# Designing a nanobody against a Pseudonocardiaceae HTH luxR-type domain-containing protein

Target: MTTPDPHTRTAKATSATDAEFTEFYRASVKPLVAFLILQGATLAEAADVAQETMTKAYQRWETLDHPHAWTRRVASREFIRQRVNQPETPTDPLPHSPLLRTGDIEGWELTQDLVRALATLTPRQRQVMAWMLTGHTPAEIAQELGLTDGAVRQQVYLARRTISTRLEGRP

Starting nanobody (numbered sequentially, not by an antibody scheme): EVQLVESGGGLVQPGGSLRLSCAASGGTSGSGSMGWFRQAPGKEREFVAAIYTILGLTAYADSVKGRFTISADNSKNTAYLQMNSLKPEDTAVYYCAKRRSFYSNDWGQGTLVTVSS

Modelled complex:
């Protein structure tokens, strides 16, 4: 008469949970880094914030219902918090960083033209437009950022006006 | 889930032109980015062009700048790729893509472009 070893069953369940998180991490970390860079982070800042966010997600993995939305929200808030304590005063726009190479992140998420265009915007406009570019509606963005739907739509309108004017003004 | 159907591929001589179309159906109009990727035999899929409709902005891979033009007609839910001055190295299966979410894209089935004398 043989019975299953409880430790074997527990070990397999723990291993399945770790495999589930590893799959999430691999699918999510590069898009999360790109999302932060679109909001004005350097590659080093984005990598640090993304790693911290993933560590927190791992620690609470079994209770996270919506890990993709959670990690995006947590990372975005942490980046904004860091910039409030160290206000953005770049002497050089992002496009000169050697870490922003086409081959390092999937091609259309961080084209040089996209990053350069977003750099002409206010921090709030960059934040809103980064969320828009990942497929969120103004209503969803309003909920995530604690804004009204109208405020989000106004930021989108102003951002589009700014980008259009800058592109037309180029010789 | 959005369905993307590419058309316009074919055989063309070097220096010639083709216009690819990508019709989208079953999705939300005006949201997310659309773009073109290509994959030559034995190579990895590579980015060709994107239109970020929300920003009114286009972007191109260095290898196609000045020769290819991406555009969109939102009323038809369609993106276009005008390819001029085609070279043999442009030979590939061209895939349309549309951003579905933060972590995923919708892909078309591809259209073959062959540039050969």
């Amino acid at each position: 008469m043989t019975t299953p070893d409880p430790h074997t069953r527990t070990a397999k369940a723990t291993s399945a949970t770790d495999a589930e998180f590893t799959e999430f991490y691999r699918a999510s970390v590069k898009p999360l880094v790109a999302f932060l860079i679109l909001q004005g982070a350097t590659l080093a800042e984005a990598a640090d914030v993304a790693q911290e966010t993933m560590t927190k997600a791992y620690q609470r993995w079994e209770t996270l219902d919506h890990p993709h939305a959670w990690t995006r929200r947590v990372a975005s808030r942490e980046f904004i918090r860091q910039r409030v304590n160290q206000p953005e005063t770049p002497t050089d726009p992002l496009p000169h960083s050697p870490l922003l190479r086409t081959g390092d992140i999937e091609g259309w998420e961080l084209t040089q033209d996209l990053v350069r265009a977003l750099a002409t915007l206010t921090p709030r406009q960059r934040q809103v437009m980064a969320w828009m570019l990942t497929g969120h509606t103004p209503a969803e963005i309003a909920q995530e950022l604690g804004l009204t739907d109208g405020a989000v739509r106004q930021q989108v309108y102003l951002a589009r006006r700014t980008i259009s004017t800058r592109l037309e003004g180029r010789p | 889930e959005v369905q993307l159907v590419e058309s316009g591929g074919g055989l063309v001589q070097p220096g010639g032109s083709l216009r690819l179309s990508c019709a989208a159906s079953g999705g939300t109009s005006g949201s997310g980015s659309m773009g073109w990727f290509r994959q030559a035999p034995g190579k990895e899929r590579e980015f060709v062009a994107a239109i970020y409709t929300i920003l009114g902005l286009t972007a191109y891979a260095d290898s196609v700048k000045g020769r290819f033009t991406i555009s969109a007609d939102n009323s038809k839910n369609t993106a276009y790729l005008q390819m001029n001055s085609l070279k043999p190295e442009d030979t590939a299966v061209y895939y349309c893509a549309k951003r579905r979410s933060f972590y995923s894209n919708d892909w078309g089935q591809g259209t073959l472009v062959t540039v050969s004398s």

All structures and binding effects here are computed and would need confirming by experiment.

## Around target W108

Is R99L predicted to loosen the binder's hold on the target? Yes, so the starting design remains the incumbent. Binder R99, in CDR3, lies against target W108 and forms a salt bridge with E109. Leucine merely touches E109, the pose shifts, and binder S33 and A50 lose W108. A polar partner for E109 may help seat the binder.

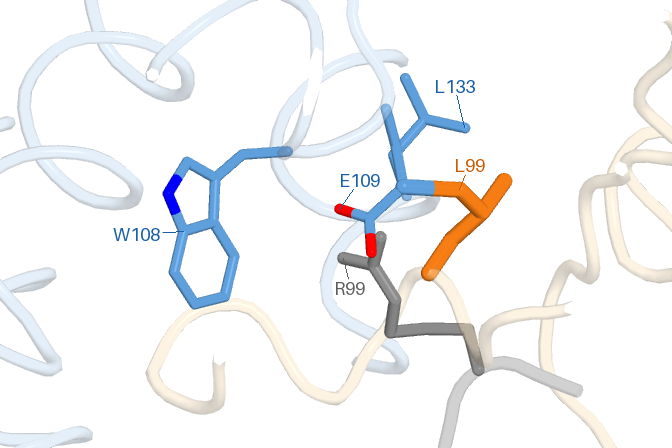
R99L near target W108 and E109, with the old side chain gray, the new one orange and target residues blue. These views use one predicted model apiece and draw its polar contacts as dashes; some don't hold up in repeat predictions, and the text doesn't count them.

Does Y52L favour binding or disfavour it? It strongly disfavours predicted binding and is dropped. Binder Y52, in CDR2, hydrogen-bonds to the target's W108 backbone and T111 while resting against L114 and L133. Leucine has neither the ring nor the hydroxyl, and no reliable bound arrangement emerges.

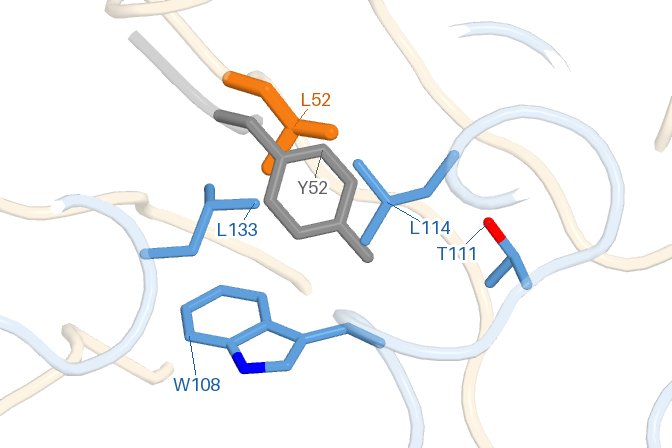
Y52L with target W108, T111, L114 and L133.

## CDR3 near target P31 and T134

Does F102L cost any binding? No, predicted binding holds, but a tie leaves the incumbent in place. Like binder F102, leucine contacts target P31, F35, R72 and T134 and makes a main-chain hydrogen bond with T134. The aromatic ring appears dispensable.

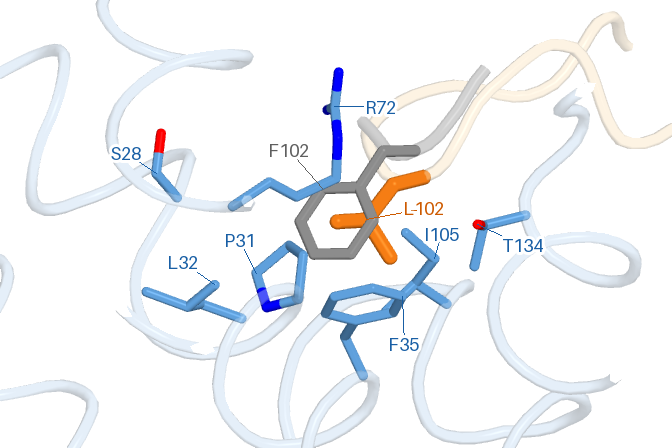
F102L with target P31, F35, R72 and T134.

Does the smaller replacement F102S help or hinder binding? It is predicted to do neither, and F102 stays. Serine only grazes target T134, while binder Y103 picks up target R72. Losing so much packing without penalty suggests that this side chain contributes little.

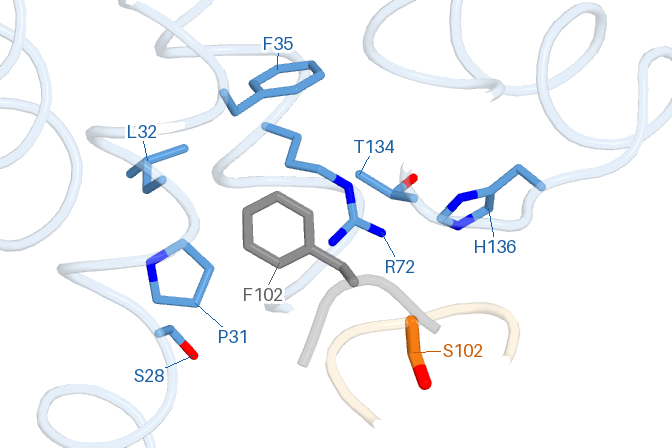
F102S beside target P31, R72 and T134.

## The CDR2 and CDR3 contact surfaces

Would L55I give the target a stronger partner than the incumbent? No, the prediction is an equivalent one, so L55 stays. Isoleucine loses target L118 but still meets M129, L133 and I163, apparently covering enough of this hydrophobic patch.

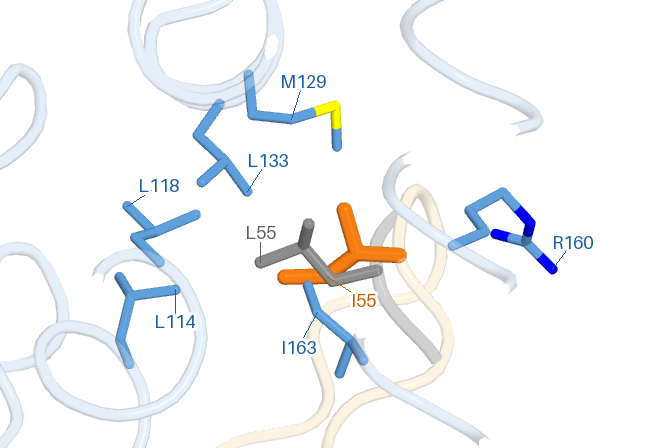
L55I with target L118, M129, L133 and I163.

Does I54A impair binding? No, predicted binding is left intact, and the incumbent stands. Alanine gives up target M129 but keeps M132 and the backbone hydrogen bond to R160, although binder T53 loses its own bond to that arginine. The bulk of isoleucine seems unnecessary.

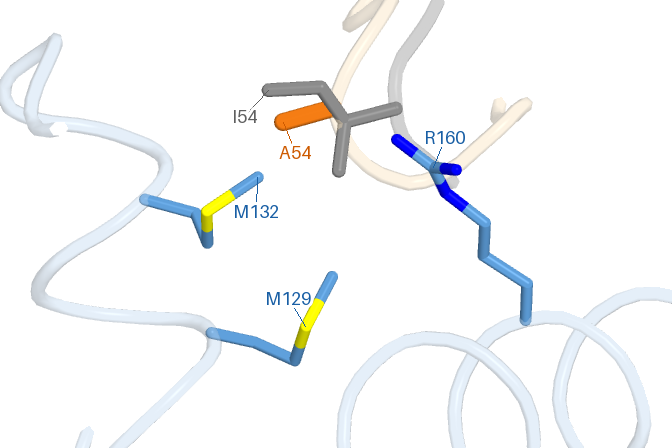
I54A with target M129, M132 and R160.

Does A59D reduce the binder's hold? Yes, the modelled hold is greatly reduced, and A59 stays. Binder A59 sits against target T111, whereas the aspartate variant cannot be placed with confidence. A larger, charged group may fit poorly there, perhaps also repelling nearby target D113.

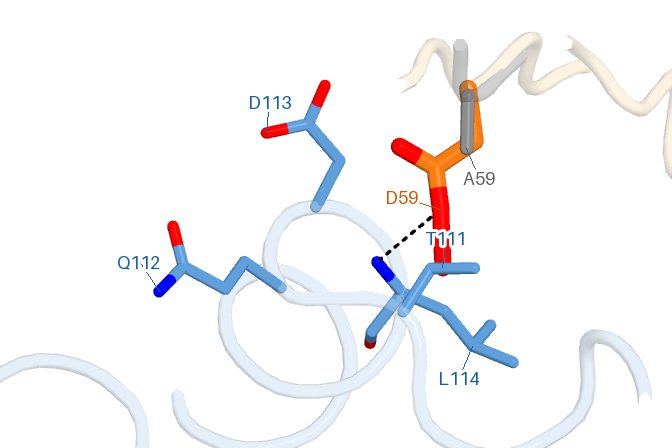
A59D near target T111 and D113.

Does F102P work for binding or against it? Neither, the prediction suggests, and it is not kept. Proline touches target R72, T134 and H136, but loses P31, F35 and the main-chain bond to T134. Binder Y103 gains a hydrogen bond to target R72, among other adjustments. Position 102 again looks permissive.

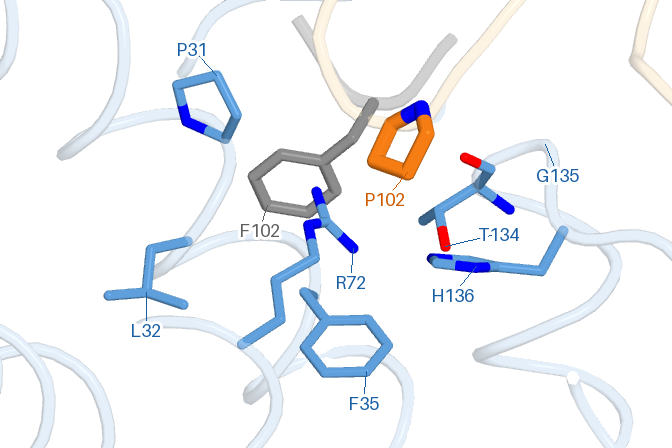
F102P with target R72, T134 and H136.

Is there a binding cost to L55F? None is predicted, nor any gain, so L55 remains. Phenylalanine keeps leucine's hydrophobic partners and adds target R160, which loses its hydrogen bond to binder T53. The patch seems to accept a larger nonpolar group without rewarding it.

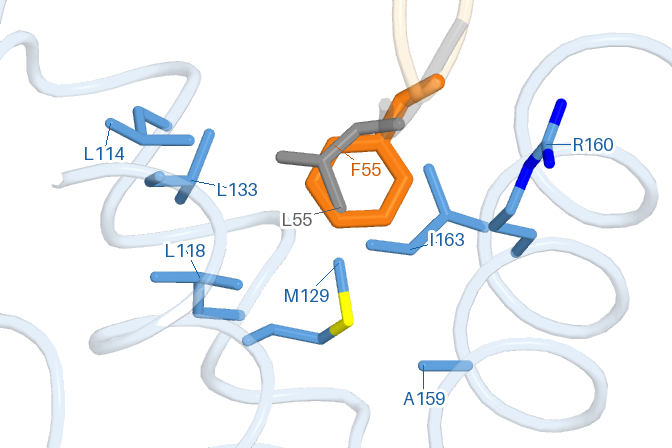
L55F among target L118, M129, L133, R160 and I163.

## The target loop from E106 to T111

Is Y52M favourable or unfavourable for binding? It is computed to be highly unfavourable and is discarded. Methionine is flexible and hydrophobic, but cannot reproduce tyrosine's hydrogen bonding to target W108 and T111. That may be why no dependable pose results.

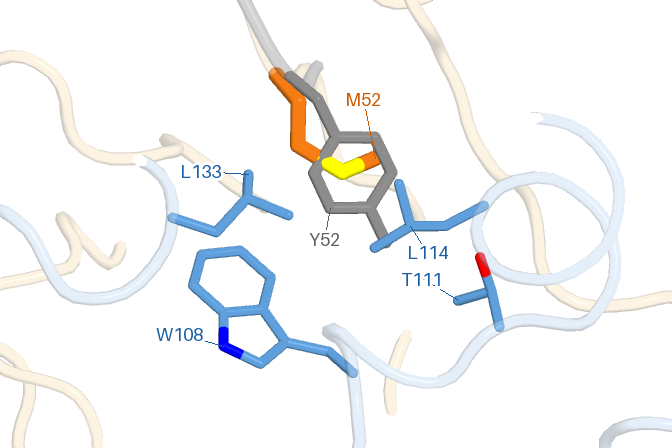
Y52M with target W108, T111 and L114.

Could Y52W make a stronger partner for the target? No, a far weaker one is predicted, and Y52 stays. The complex is too uncertain to read new contacts from, but aromatic character alone seems insufficient. Tryptophan is bulkier and positions its hydrogen-bond donor differently.

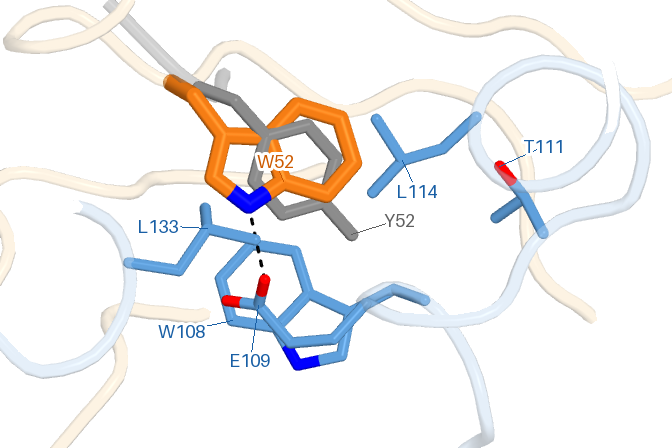
Y52W with target W108, E109 and T111.

Does N105S impair binding? No, computed binding is about the same, and the incumbent continues. Binder N105 rests on target W108, while serine only brushes W108 and E106. Elsewhere, binder A59 gains target D113 and binder F47 loses target G107. These changes may be minor or may offset each other.

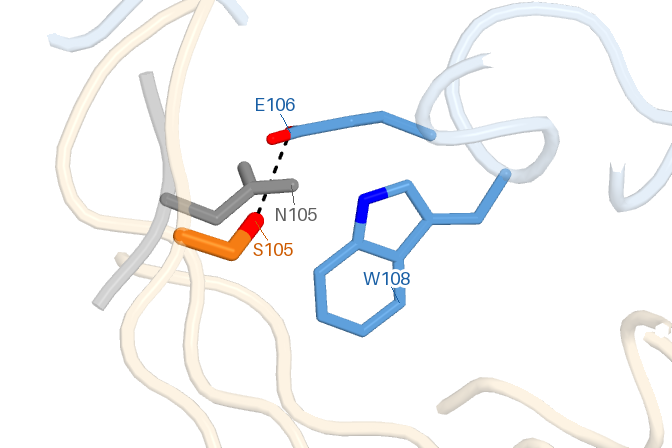
N105S beside target E106 and W108.

Does Y52K weaken the hold on the target? Yes, the predicted hold falls sharply, and the step is rejected. No trustworthy pose is found with lysine, which would bring a charge beside hydrophobic target L114 and L133. Taken together, the replacements here suggest that the site needs tyrosine's particular combination of shape and hydroxyl.

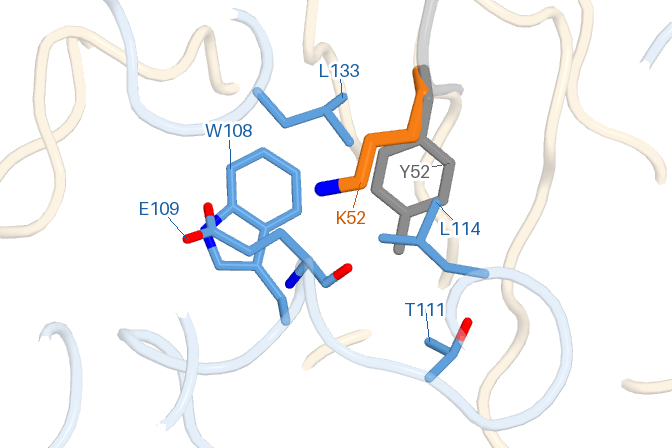
Y52K with target W108, T111, L114 and L133.

## Target E109 and the helices facing CDR2

Does Y103F favour binding or disfavour it? It favours predicted binding and becomes the incumbent. Binder Y103 contacts target S28 and P31 and hydrogen-bonds to H68. Phenylalanine instead lies against K30, P31 and E109, with its backbone bonding to E109, while binder R99 gains a hydrogen bond to the target's W108 backbone. Removing the hydroxyl may let CDR3 leave H68 for a better arrangement in this sequence.

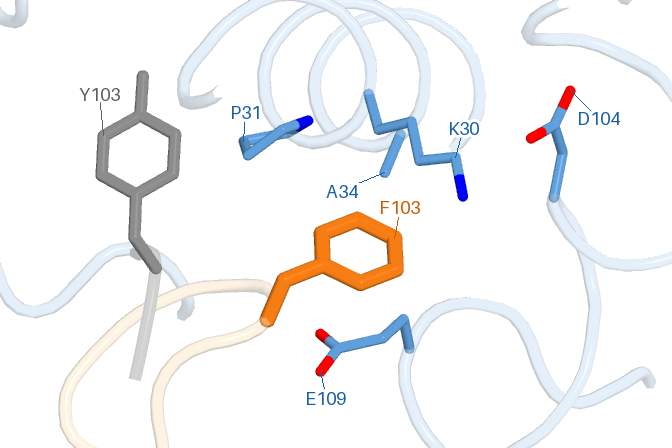
Y103F near target K30, P31 and E109, with the old binder laid onto the new pose.

Does L55S cost anything in binding? Yes, much predicted binding is lost, so the Y103F incumbent stands. Serine hydrogen-bonds to target S164 and the R160 backbone but abandons L118, M129, L133 and I163. Binder I54 also loses target M132 and its bond to R160. Since isoleucine and phenylalanine are tolerated, nonpolar coverage probably matters more than the new bonds.

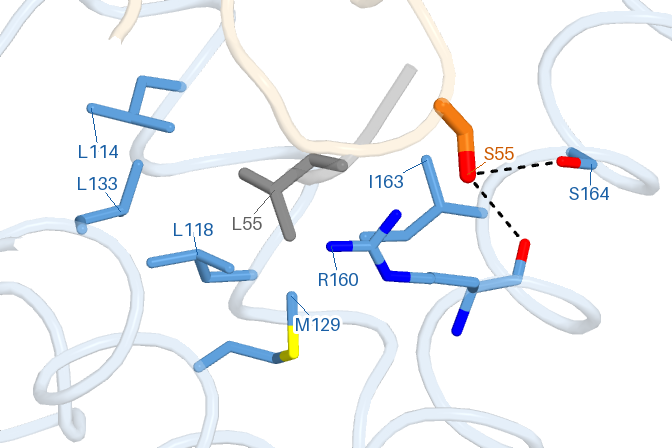
L55S with target L118, M129, R160, I163 and S164.

Does R99Q help or hinder binding? It is predicted to help, and joins Y103F in the incumbent. Glutamine stays against target W108, loses the bond to its backbone, and trades the E109 salt bridge for a hydrogen bond. Binder N105 gains a hydrogen bond to target W108. Alongside the earlier leucine result, this suggests that position 99 needs a polar link to E109 but no charge.

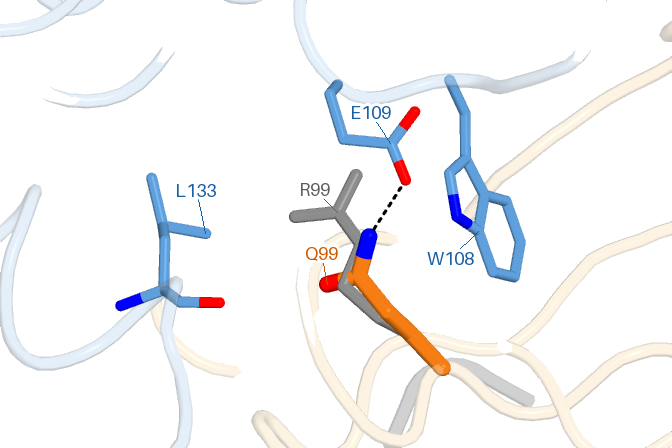
R99Q with target W108, E109 and L133.

Does L57E offer the target a stronger partner than the incumbent? No, a much weaker one is expected, and L57 stays. This binder leucine nestles against target L114, A117 and L167, whereas glutamate yields no convincing complex. Burying a carboxylate among those nonpolar side chains is probably costly.

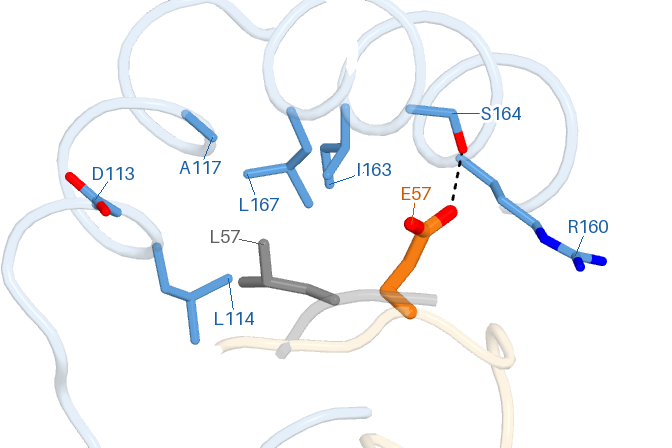
L57E with target L114, A117 and L167.

Does F103Y, which restores tyrosine, impair binding? No, it improves predicted binding and is kept. The ring retains target K30, P31, A34 and E109, and the backbone bond to E109 persists. Tyrosine now also touches target I105 and hydrogen-bonds to its backbone instead of returning to H68. The hydroxyl's value apparently depends on its surroundings: phenylalanine is preferred with binder R99, tyrosine with Q99.

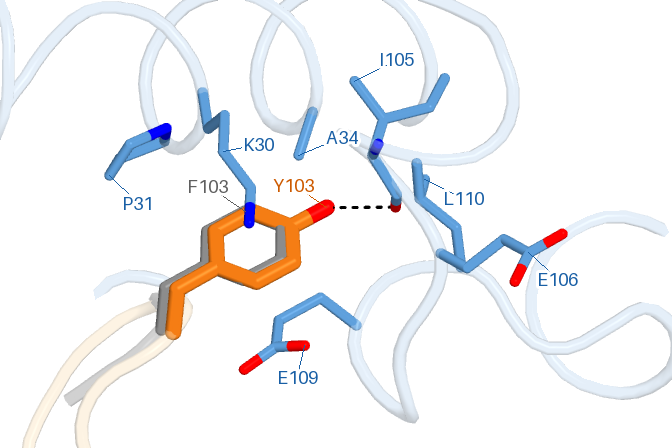
F103Y with target K30, P31, A34, I105 and E109.

## The whole interface

The best design overall is this last incumbent: EVQLVESGGGLVQPGGSLRLSCAASGGTSGSGSMGWFRQAPGKEREFVAAIYTILGLTAYADSVKGRFTISADNSKNTAYLQMNSLKPEDTAVYYCAKQRSFYSNDWGQGTLVTVSS

Its interface is confidently modelled, and its predicted binding is far better than at the start. The steps at position 103 cancel, leaving R99Q as the only net replacement.

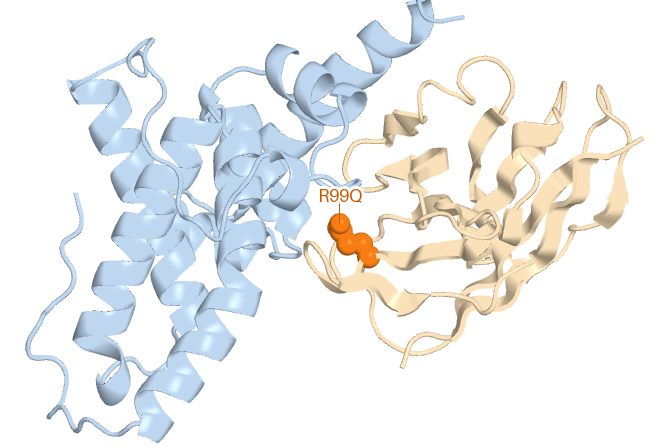
The final complex, with the target pale blue, the binder pale orange and the R99Q side chain as orange spheres.

The predictions favour a binder that surrounds target W108 and covers the neighbouring hydrophobic helices. Binder S33, F37, F47, A50 and A97 line that tryptophan, though no step tests them. Tyrosine is strongly preferred at binder position 52, where it bonds to the target loop. Position 55 calls for a sizeable hydrophobic side chain, 57 suits leucine, and 59 suits a small, uncharged alanine.

In CDR3, the favoured pairing is glutamine at 99, bonding to target E109, with tyrosine at 103, reaching the target's I105 backbone. Binder positions 54, 102 and 105 tolerate the smaller residues tried in the starting design. The predictions argue against replacing Y52, and against leucine at 99, serine at 55, or acidic side chains at 57 and 59.